User: What surface of type III pantothenate kinase does this 85-residue minibinder cover?

Target: MPEARLLIDIGNSRVKWLWARGVELDLDSAGVGDPGAFEQACRARGGARPSAVLVASVAGAARTARIADFCAGLWDVGPMLLSAQAESRGVRNGYAEPERLGVDRWLAIVGAVHHHGKPAVVWDLGTAATLDAVDGTGQHLGGWILPGPTTMLESLGRRTTLRAALQLDPLQPGPLCAVEPGRNTADAIRGGVLAAQVGALRRFLGQLAGRIGQAPRLVVTGGAAPMVTPMLSTGLGVEFTADPWLVFRGMALV

Starting binder: MKLNKGAKLNVRVYFKEMSNELYAKGLITEEEKKEFYDFIDEDTEESYELAIFLLYLYNLIDDDEEEFKELAKVTRKVVRRYKGR

Modelled complex:
């Protein structure tokens, strides 16, 4: 029996999911939404029972329990809650207490090394923006955490920022990757957020250059990546690999 | 603007993710979801620039039904005007 597993990434804002057979991700099965959207998608799939349900969660216990209880009720399959490990697949966790590393960061690091190689830097542009480095021997060197692009926007008045953006002509919104000082509040906010995110990346790469070798693979993931990565491709010439499914690749290796 | 392969992949994947969420919320039809997919799959610099703006709006939205309705309206307008020329 080719065993299909259901992989669930539970974030603070959204649930993301997809099915996998071994390490092969079924990208057409991918979904995103609130817990209700997840439940509806599972029922629409005709109740096909997964051989296992793997959960990576950084969300509160209630959201995690709701998803877990749904899977148990629908398929009689108890979900496996994943956690960061001291070592996996030739990657050694660099946190002083490995279990304290966020499970999403751990899985992204393992996924990046396995799928993209080492040395590597993982840049996850989600609710938090995280940077993690792995050297050529597979040693995780630690990383940085800062508010992600969306969180920075929220801290400056999300509704006000959204209203200003909605006043732009959506057919001519202007250059979204430009870093020119903004000549209106919306451009100033967007430009500042972009500059802070890219600035953190440049500082991180520069600070670790001697320890991770000359040319680590920069692997980029996270829902806010489309806001940021055009600047790398058009203005800065920084090479990177985009992998929107990076956490799932790590999950599939479990 | 000239986007590299990785930046294009980011835009394409997350725009489709956004489209799937709008569909799951009942804010666009299945036919409209296909139109949104076709729009981003045209792989033109203009479609990417428009999609980046729409994704910026999407990133500003937090579980607010009226804001999602507005996003659906703006996205529909953009996709149809782009395909209608």
């Amino acid at each position: 029996m080719p065993e299909a597993r259901l992989l669930i990434d539970i974030g603070n804002s959204r649930v993301k999911w997809l099915w996998a057979r071994g390490v092969e991700l079924d990208l057409d099965s991918a979904g995103v939404g609130d817990p209700g959207a997840f439940e509806q998608a599972c029922r629409a799939r005709g109740g096909a029972r997964p051989s296992a349900v793997l959960v990576a969660s950084v969300a509160g216990a209630a959201r995690t329990a709701r998803i877990a209880d749904f899977c148990a009720g629908l398929w009689d399959v108890g979900p496996m809650l994943l956690s960061a490990q001291a070592e996996s697949r030739g990657v050694r966790n660099g946190y002083a207490e490995p279990e304290r590393l966020g499970v999403d960061r751990w899985l992204a690091i393992v996924g990046a090394v396995h799928h993209h190689g080492k040395p590597a830097v993982v840049w996850d542009l989600g609710t938090a923006a995280t940077l993690d480095a792995v050297d050529g021997t597979g040693q995780h060197l630690g990383g940085w955490i800062l508010p992600g692009p969306t969180t920075m926007l929220e801290s400056l008045g999300r509704r006000t920022t959204l209203r200003a953006a909605l006043q732009l002509d959506p057919l001519q919104p202007g250059p979204l990757c430009a870093v020119e000082p903004g000549r209106n509040t919306a451009d100033a906010i967007r430009g500042g957020v972009l500059a802070a995110q890219v600035g953190a990346l440049r500082r991180f790469l520069g600070q670790l250059a001697g320890r991770i070798g000359q040319a680590p693979r920069l692997v980029v993931t996270g829902g806010a990546a489309p806001m940021v990565t055009p600047m790398l491709s058009t203005g800065l010439g920084v090479e990177f690999t985009a992998d929107p499914w990076l956490v799932f690749r790590g999950m599939a290796l479990v | 603007m000239k986007l590299n392969k990785g930046a294009k992949l980011n835009v394409r994947v997350y725009f489709k993710e956004m489209s799937n969420e709008l569909y799951a919320k009942g804010l666009i039809t299945e036919e409209e979801k296909k139109e949104f997919y076709d729009f981003i799959d045209e792989d033109t610099e203009e479609s990417y620039e428009l999609a980046i703006f729409l994704l910026y709006l999407y990133n500003l939205i937090d579980d607010d039904e009226e804001e999602f309705k507005e996003l659906a309206k703006v996205t529909r307008k953009v996709v149809r005007r782009y395909k209608g020329r």

Advisor: The binder's first helix lies across target loops around P226 and P244 and reaches toward target R14 and K16. Its third and fourth helices cover a helical stretch of the target and the proline-rich loop from L168 to L176. All structures and binding effects here are computed, not measured. Each candidate is compared with the parent, the best design so far.

User: Describe the binding consequence of E70P.

Advisor: None, by prediction. In binder helix 4, proline rests against target L166 just as glutamate does, so the charge seems dispensable. The parent stays.

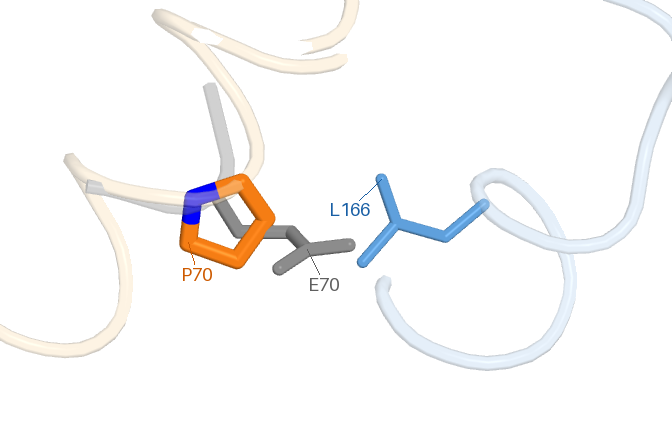
E70P beside target L166, with the old side chain gray, the new one orange and target residues blue. These views use one predicted model apiece and draw its polar contacts as dashes; some don't hold up in repeat predictions, and the text doesn't count them.

User: Does the R81K candidate lose or gain affinity?

Advisor: Neither is predicted. Both long, positive side chains lie against target L171 from helix 4. A salt bridge between binder E67 and target R159 disappears without evident cost. R81 stays.

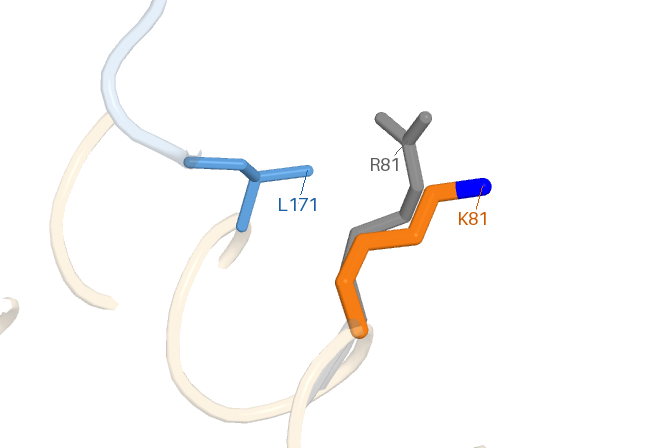
R81K with target L171.

User: Does L3Q reduce affinity for the target?

Advisor: No, computed affinity seems steady. Leucine in the binder's opening loop sits against target P230, while glutamine only grazes P230, S233 and T234. That hydrophobic contact appears to contribute little, and the parent is unchanged.

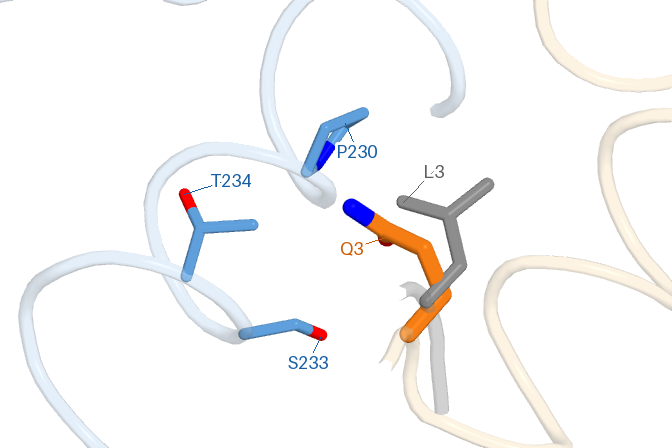
L3Q with target P230, S233 and T234.

User: Does Y58W help or hurt?

Advisor: Neither, in the model. Both rings on helix 3 merely brush target R14, so the extra bulk finds little to engage. The substitution is not kept.

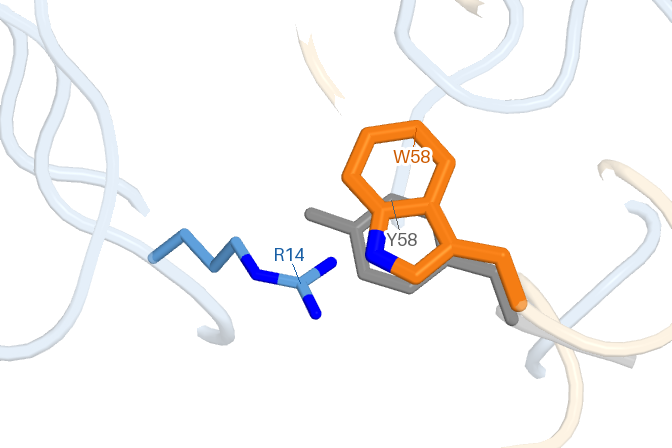
Y58W near target R14.

User: Is V78A favourable or unfavourable for binding?

Advisor: It looks neutral in the prediction. Valine in helix 4 touches target P170 and L171, whereas alanine reaches only P170. Salt bridges to target R159 go, while one from binder R81 to target D169 appears, perhaps compensating. V78 stays.

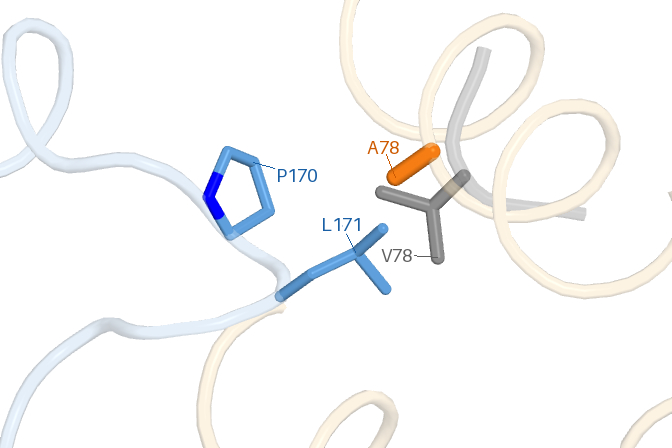
V78A with target P170 and L171.

User: Sum up the effect of G6D.

Advisor: Improvement, by prediction. Glycine in helix 1 hardly reaches target F240 and A242. Aspartate settles against both, and T241, and hydrogen bonds to the A242 backbone. A short polar side chain probably anchors this end of the helix to the target loop. This candidate becomes the parent.

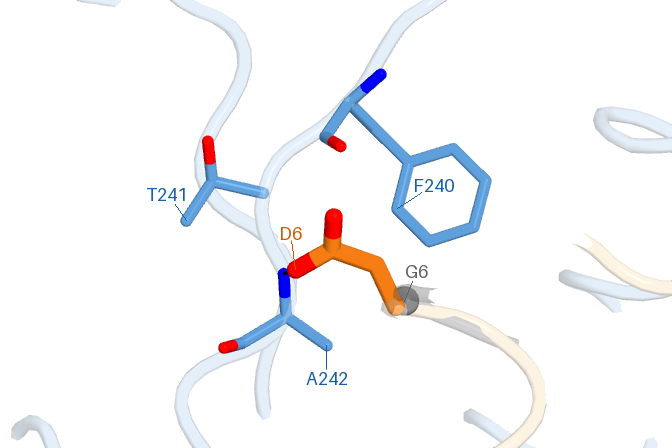
G6D with target F240, T241 and A242.

User: Does L55F lose or gain affinity relative to that parent?

Advisor: Neither gain nor loss is expected. Leucine in helix 3 contacts target P226, and phenylalanine adds M227. Touching more surface brings no clear benefit here, so L55 stays.

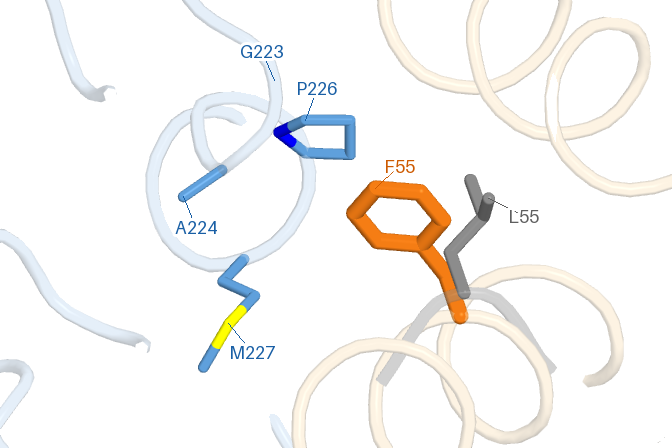
L55F with target G223, A224, P226 and M227.

User: Does Y58F reduce affinity?

Advisor: No, predicted affinity holds. In this parent the tyrosine just skims target V32, while phenylalanine leans on target R14. With tryptophan also neutral, the position seems indifferent among these rings. Y58 stays.

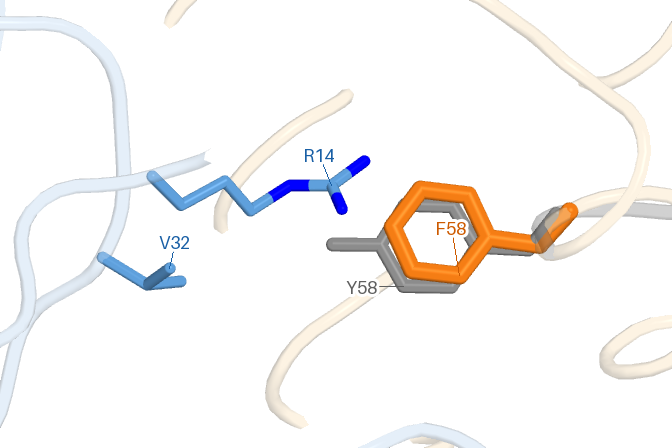
Y58F with target R14 and V32.

User: Does Y14D help or hurt?

Advisor: It hurts predicted binding badly and is dropped. The helix 1 tyrosine lies against target G222, G223, P226 and P244 and hydrogen bonds to the G222 backbone. Aspartate retains only P226, and the salt bridge from binder E17 to target K16 also goes. A short, charged side chain probably cannot fill this uncharged site.

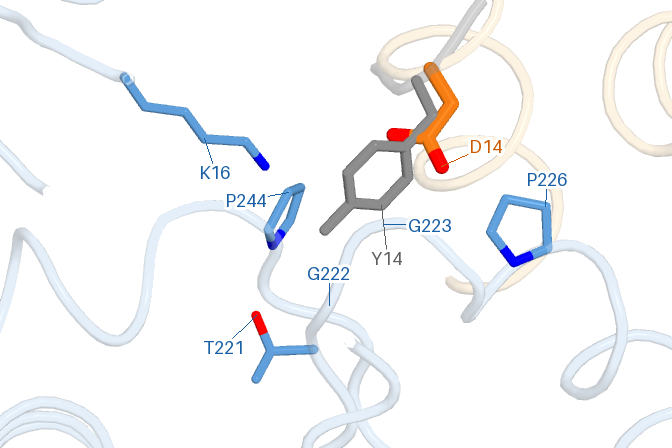
Y14D with target K16, G222, G223, P226 and P244.

User: State whether E21Q is favourable or unfavourable.

Advisor: Unfavourable, as modelled. Glutamate in helix 1 forms a salt bridge with target R14, while glutamine makes no lasting contact, and binder E17 loses its bridge to target K16. Since the two side chains are similar in size, charge is the likely cause. E21 stays.

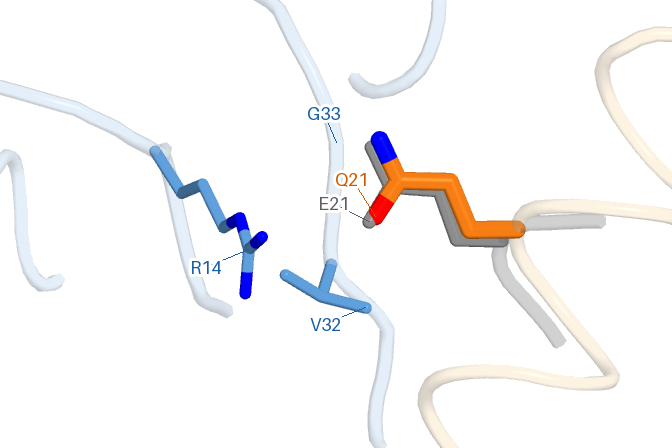
E21Q with target R14, V32 and G33.

User: Give the binding consequence of F53R.

Advisor: Improvement, the prediction says. Phenylalanine in helix 3 nestles among target L168, P170, P173 and L176. Arginine keeps P170 and L176 and hydrogen bonds to the backbone of target Q172 and G174, while binder E49 also gains a bond to G174. Arginine plausibly suits this loop because its stem covers nonpolar side chains while its tip reaches backbone carbonyls. The new parent carries G6D and F53R.

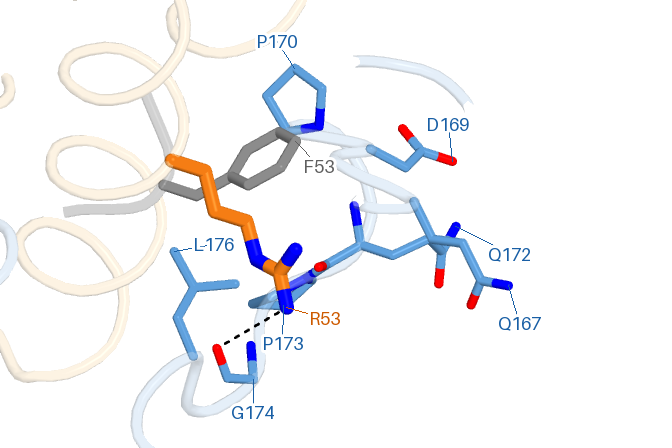
F53R with target P170, Q172, P173, G174 and L176.

User: Does the A7P candidate gain or lose affinity?

Advisor: It loses predicted affinity. Alanine in helix 1 touches target T229. Proline meets target F240 instead, and neighbouring binder D6 loses contact with F240 and T241. The rigid ring may shift the start of the helix and unsettle that anchor. A7 stays.

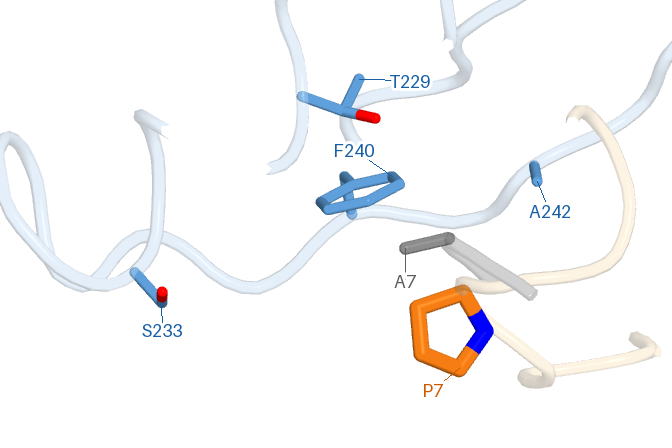
A7P with target T229, S233, F240 and A242.

User: Does L57F weaken binding?

Advisor: No, modelled affinity seems level. Leucine in helix 3 contacts target R163 and L168, and phenylalanine keeps only R163. Binder I52 picks up target L176, which may offset the loss. The parent is unchanged.

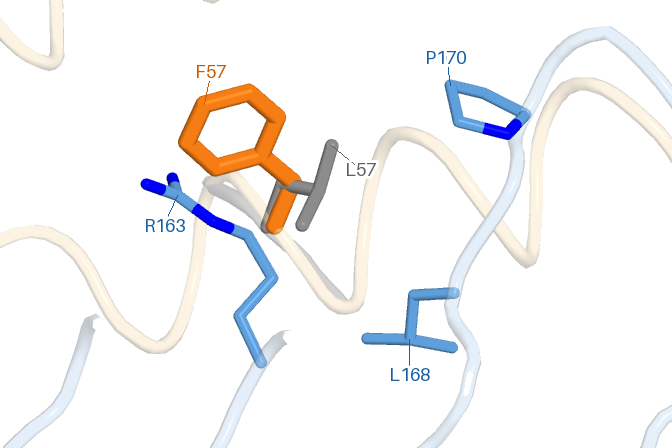
L57F with target R163, L168 and P170.

User: Does Y14F help or hurt?

Advisor: It hurts, in the prediction. Phenylalanine preserves the ring contacts with target G222, G223, P226 and P244 but lacks the hydroxyl that bonds to the G222 backbone. The decline is smaller than with aspartate, suggesting that ring and hydroxyl both contribute. Y14 stays.

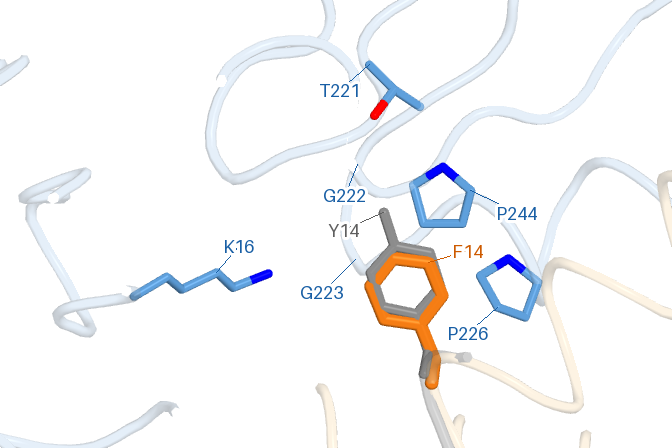
Y14F with target G222, G223, P226 and P244.

User: Is L54W favourable or unfavourable?

Advisor: Unfavourable for computed binding. Leucine in helix 3 rests on target P170, whereas tryptophan finds no stable contact with the target. Other contacts are unchanged, so the large ring may simply be unable to sit where leucine does. L54 stays.

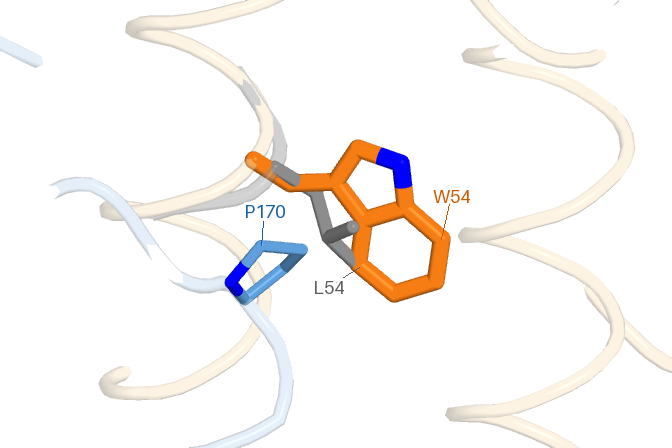
L54W near target P170.

User: Describe the consequence of E17K briefly.

Advisor: A large predicted decline. Glutamate in helix 1 forms a salt bridge with target K16 and touches target V32. Lysine gives up both and lies against target W245. Reversing the charge probably turns attraction to K16 into repulsion. E17 stays.

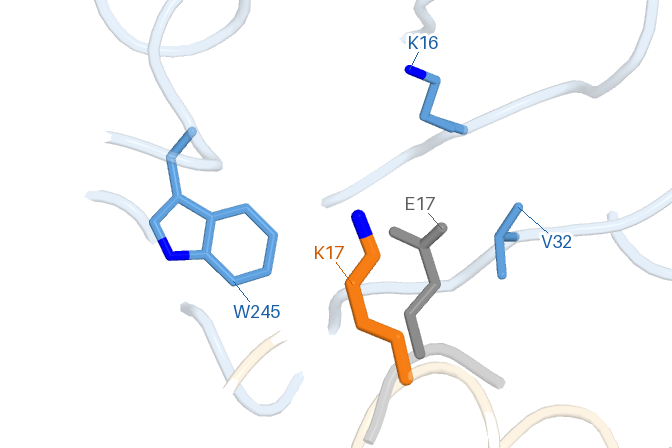
E17K with target K16, V32 and W245.

User: Does N10F lose or gain affinity relative to the parent?

Advisor: It gains affinity in the model. Asparagine in helix 1 hydrogen bonds to target T229. Phenylalanine trades that bond for contact with target V220, T221, A225, P226, T229, F240, A242 and P244. The ring appears to fill a largely hydrophobic pocket, where burying nonpolar surface outweighs the lost bond. N10F joins the parent.

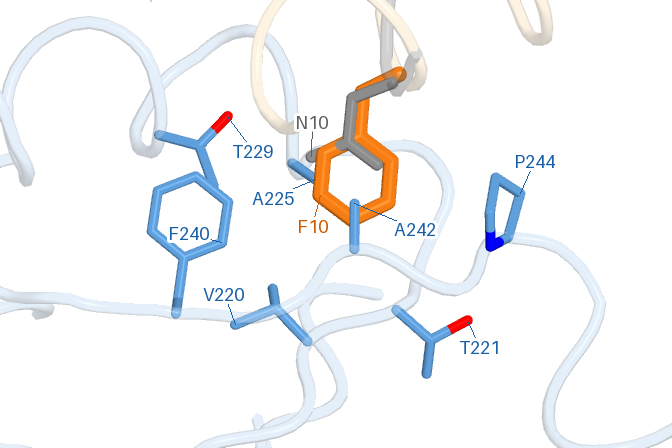
N10F with target V220, T221, A225, T229, F240, A242 and P244.

User: Does L50I reduce affinity?

Advisor: No, affinity is expected to hold. Leucine in helix 3 lies against target L171 and P173, while isoleucine only grazes P170 and P173. Binder R53 gains contact with P173, perhaps making up the difference. L50 stays.

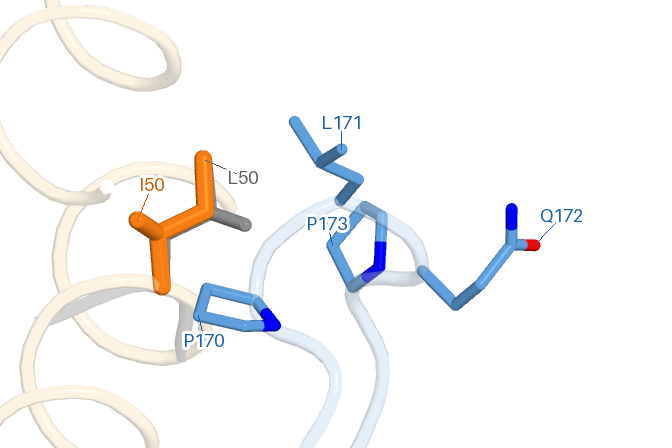
L50I with target P170, L171, Q172 and P173.

User: Which design is best overall?

Advisor: The one carrying G6D, N10F and F53R. It is predicted to bind far better than the starting design, and its interface is modelled with confidence.

Final binder: MKLNKDAKLFVRVYFKEMSNELYAKGLITEEEKKEFYDFIDEDTEESYELAIRLLYLYNLIDDDEEEFKELAKVTRKVVRRYKGR

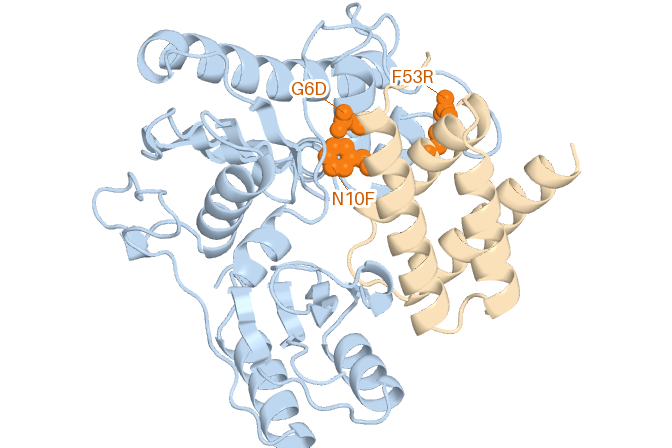
The final complex, with the target pale blue, the binder pale orange and the side chains changed by G6D, N10F and F53R as orange spheres.

User: What does this target want from a binder?

Advisor: The predictions favour a first helix with aspartate at 6 to bond to the target A242 backbone, phenylalanine at 10 to fill the pocket by target V220 and F240, and tyrosine at 14 to supply both a ring and a bond to target G222. Glutamates at binder 17 and 21 pair with target K16 and R14. On helix 3, they favour arginine at 53 to engage the backbone of the proline-rich loop, and leucine at 54 against target P170.

Binder positions 3, 50, 55, 57, 58, 70, 78 and 81 tolerate the substitutions tried, without predicted gain. The changes to avoid, going by the models, are proline at 7, tryptophan at 54, removing the hydroxyl at 14 or the charge at 21, and above all aspartate at 14 or lysine at 17.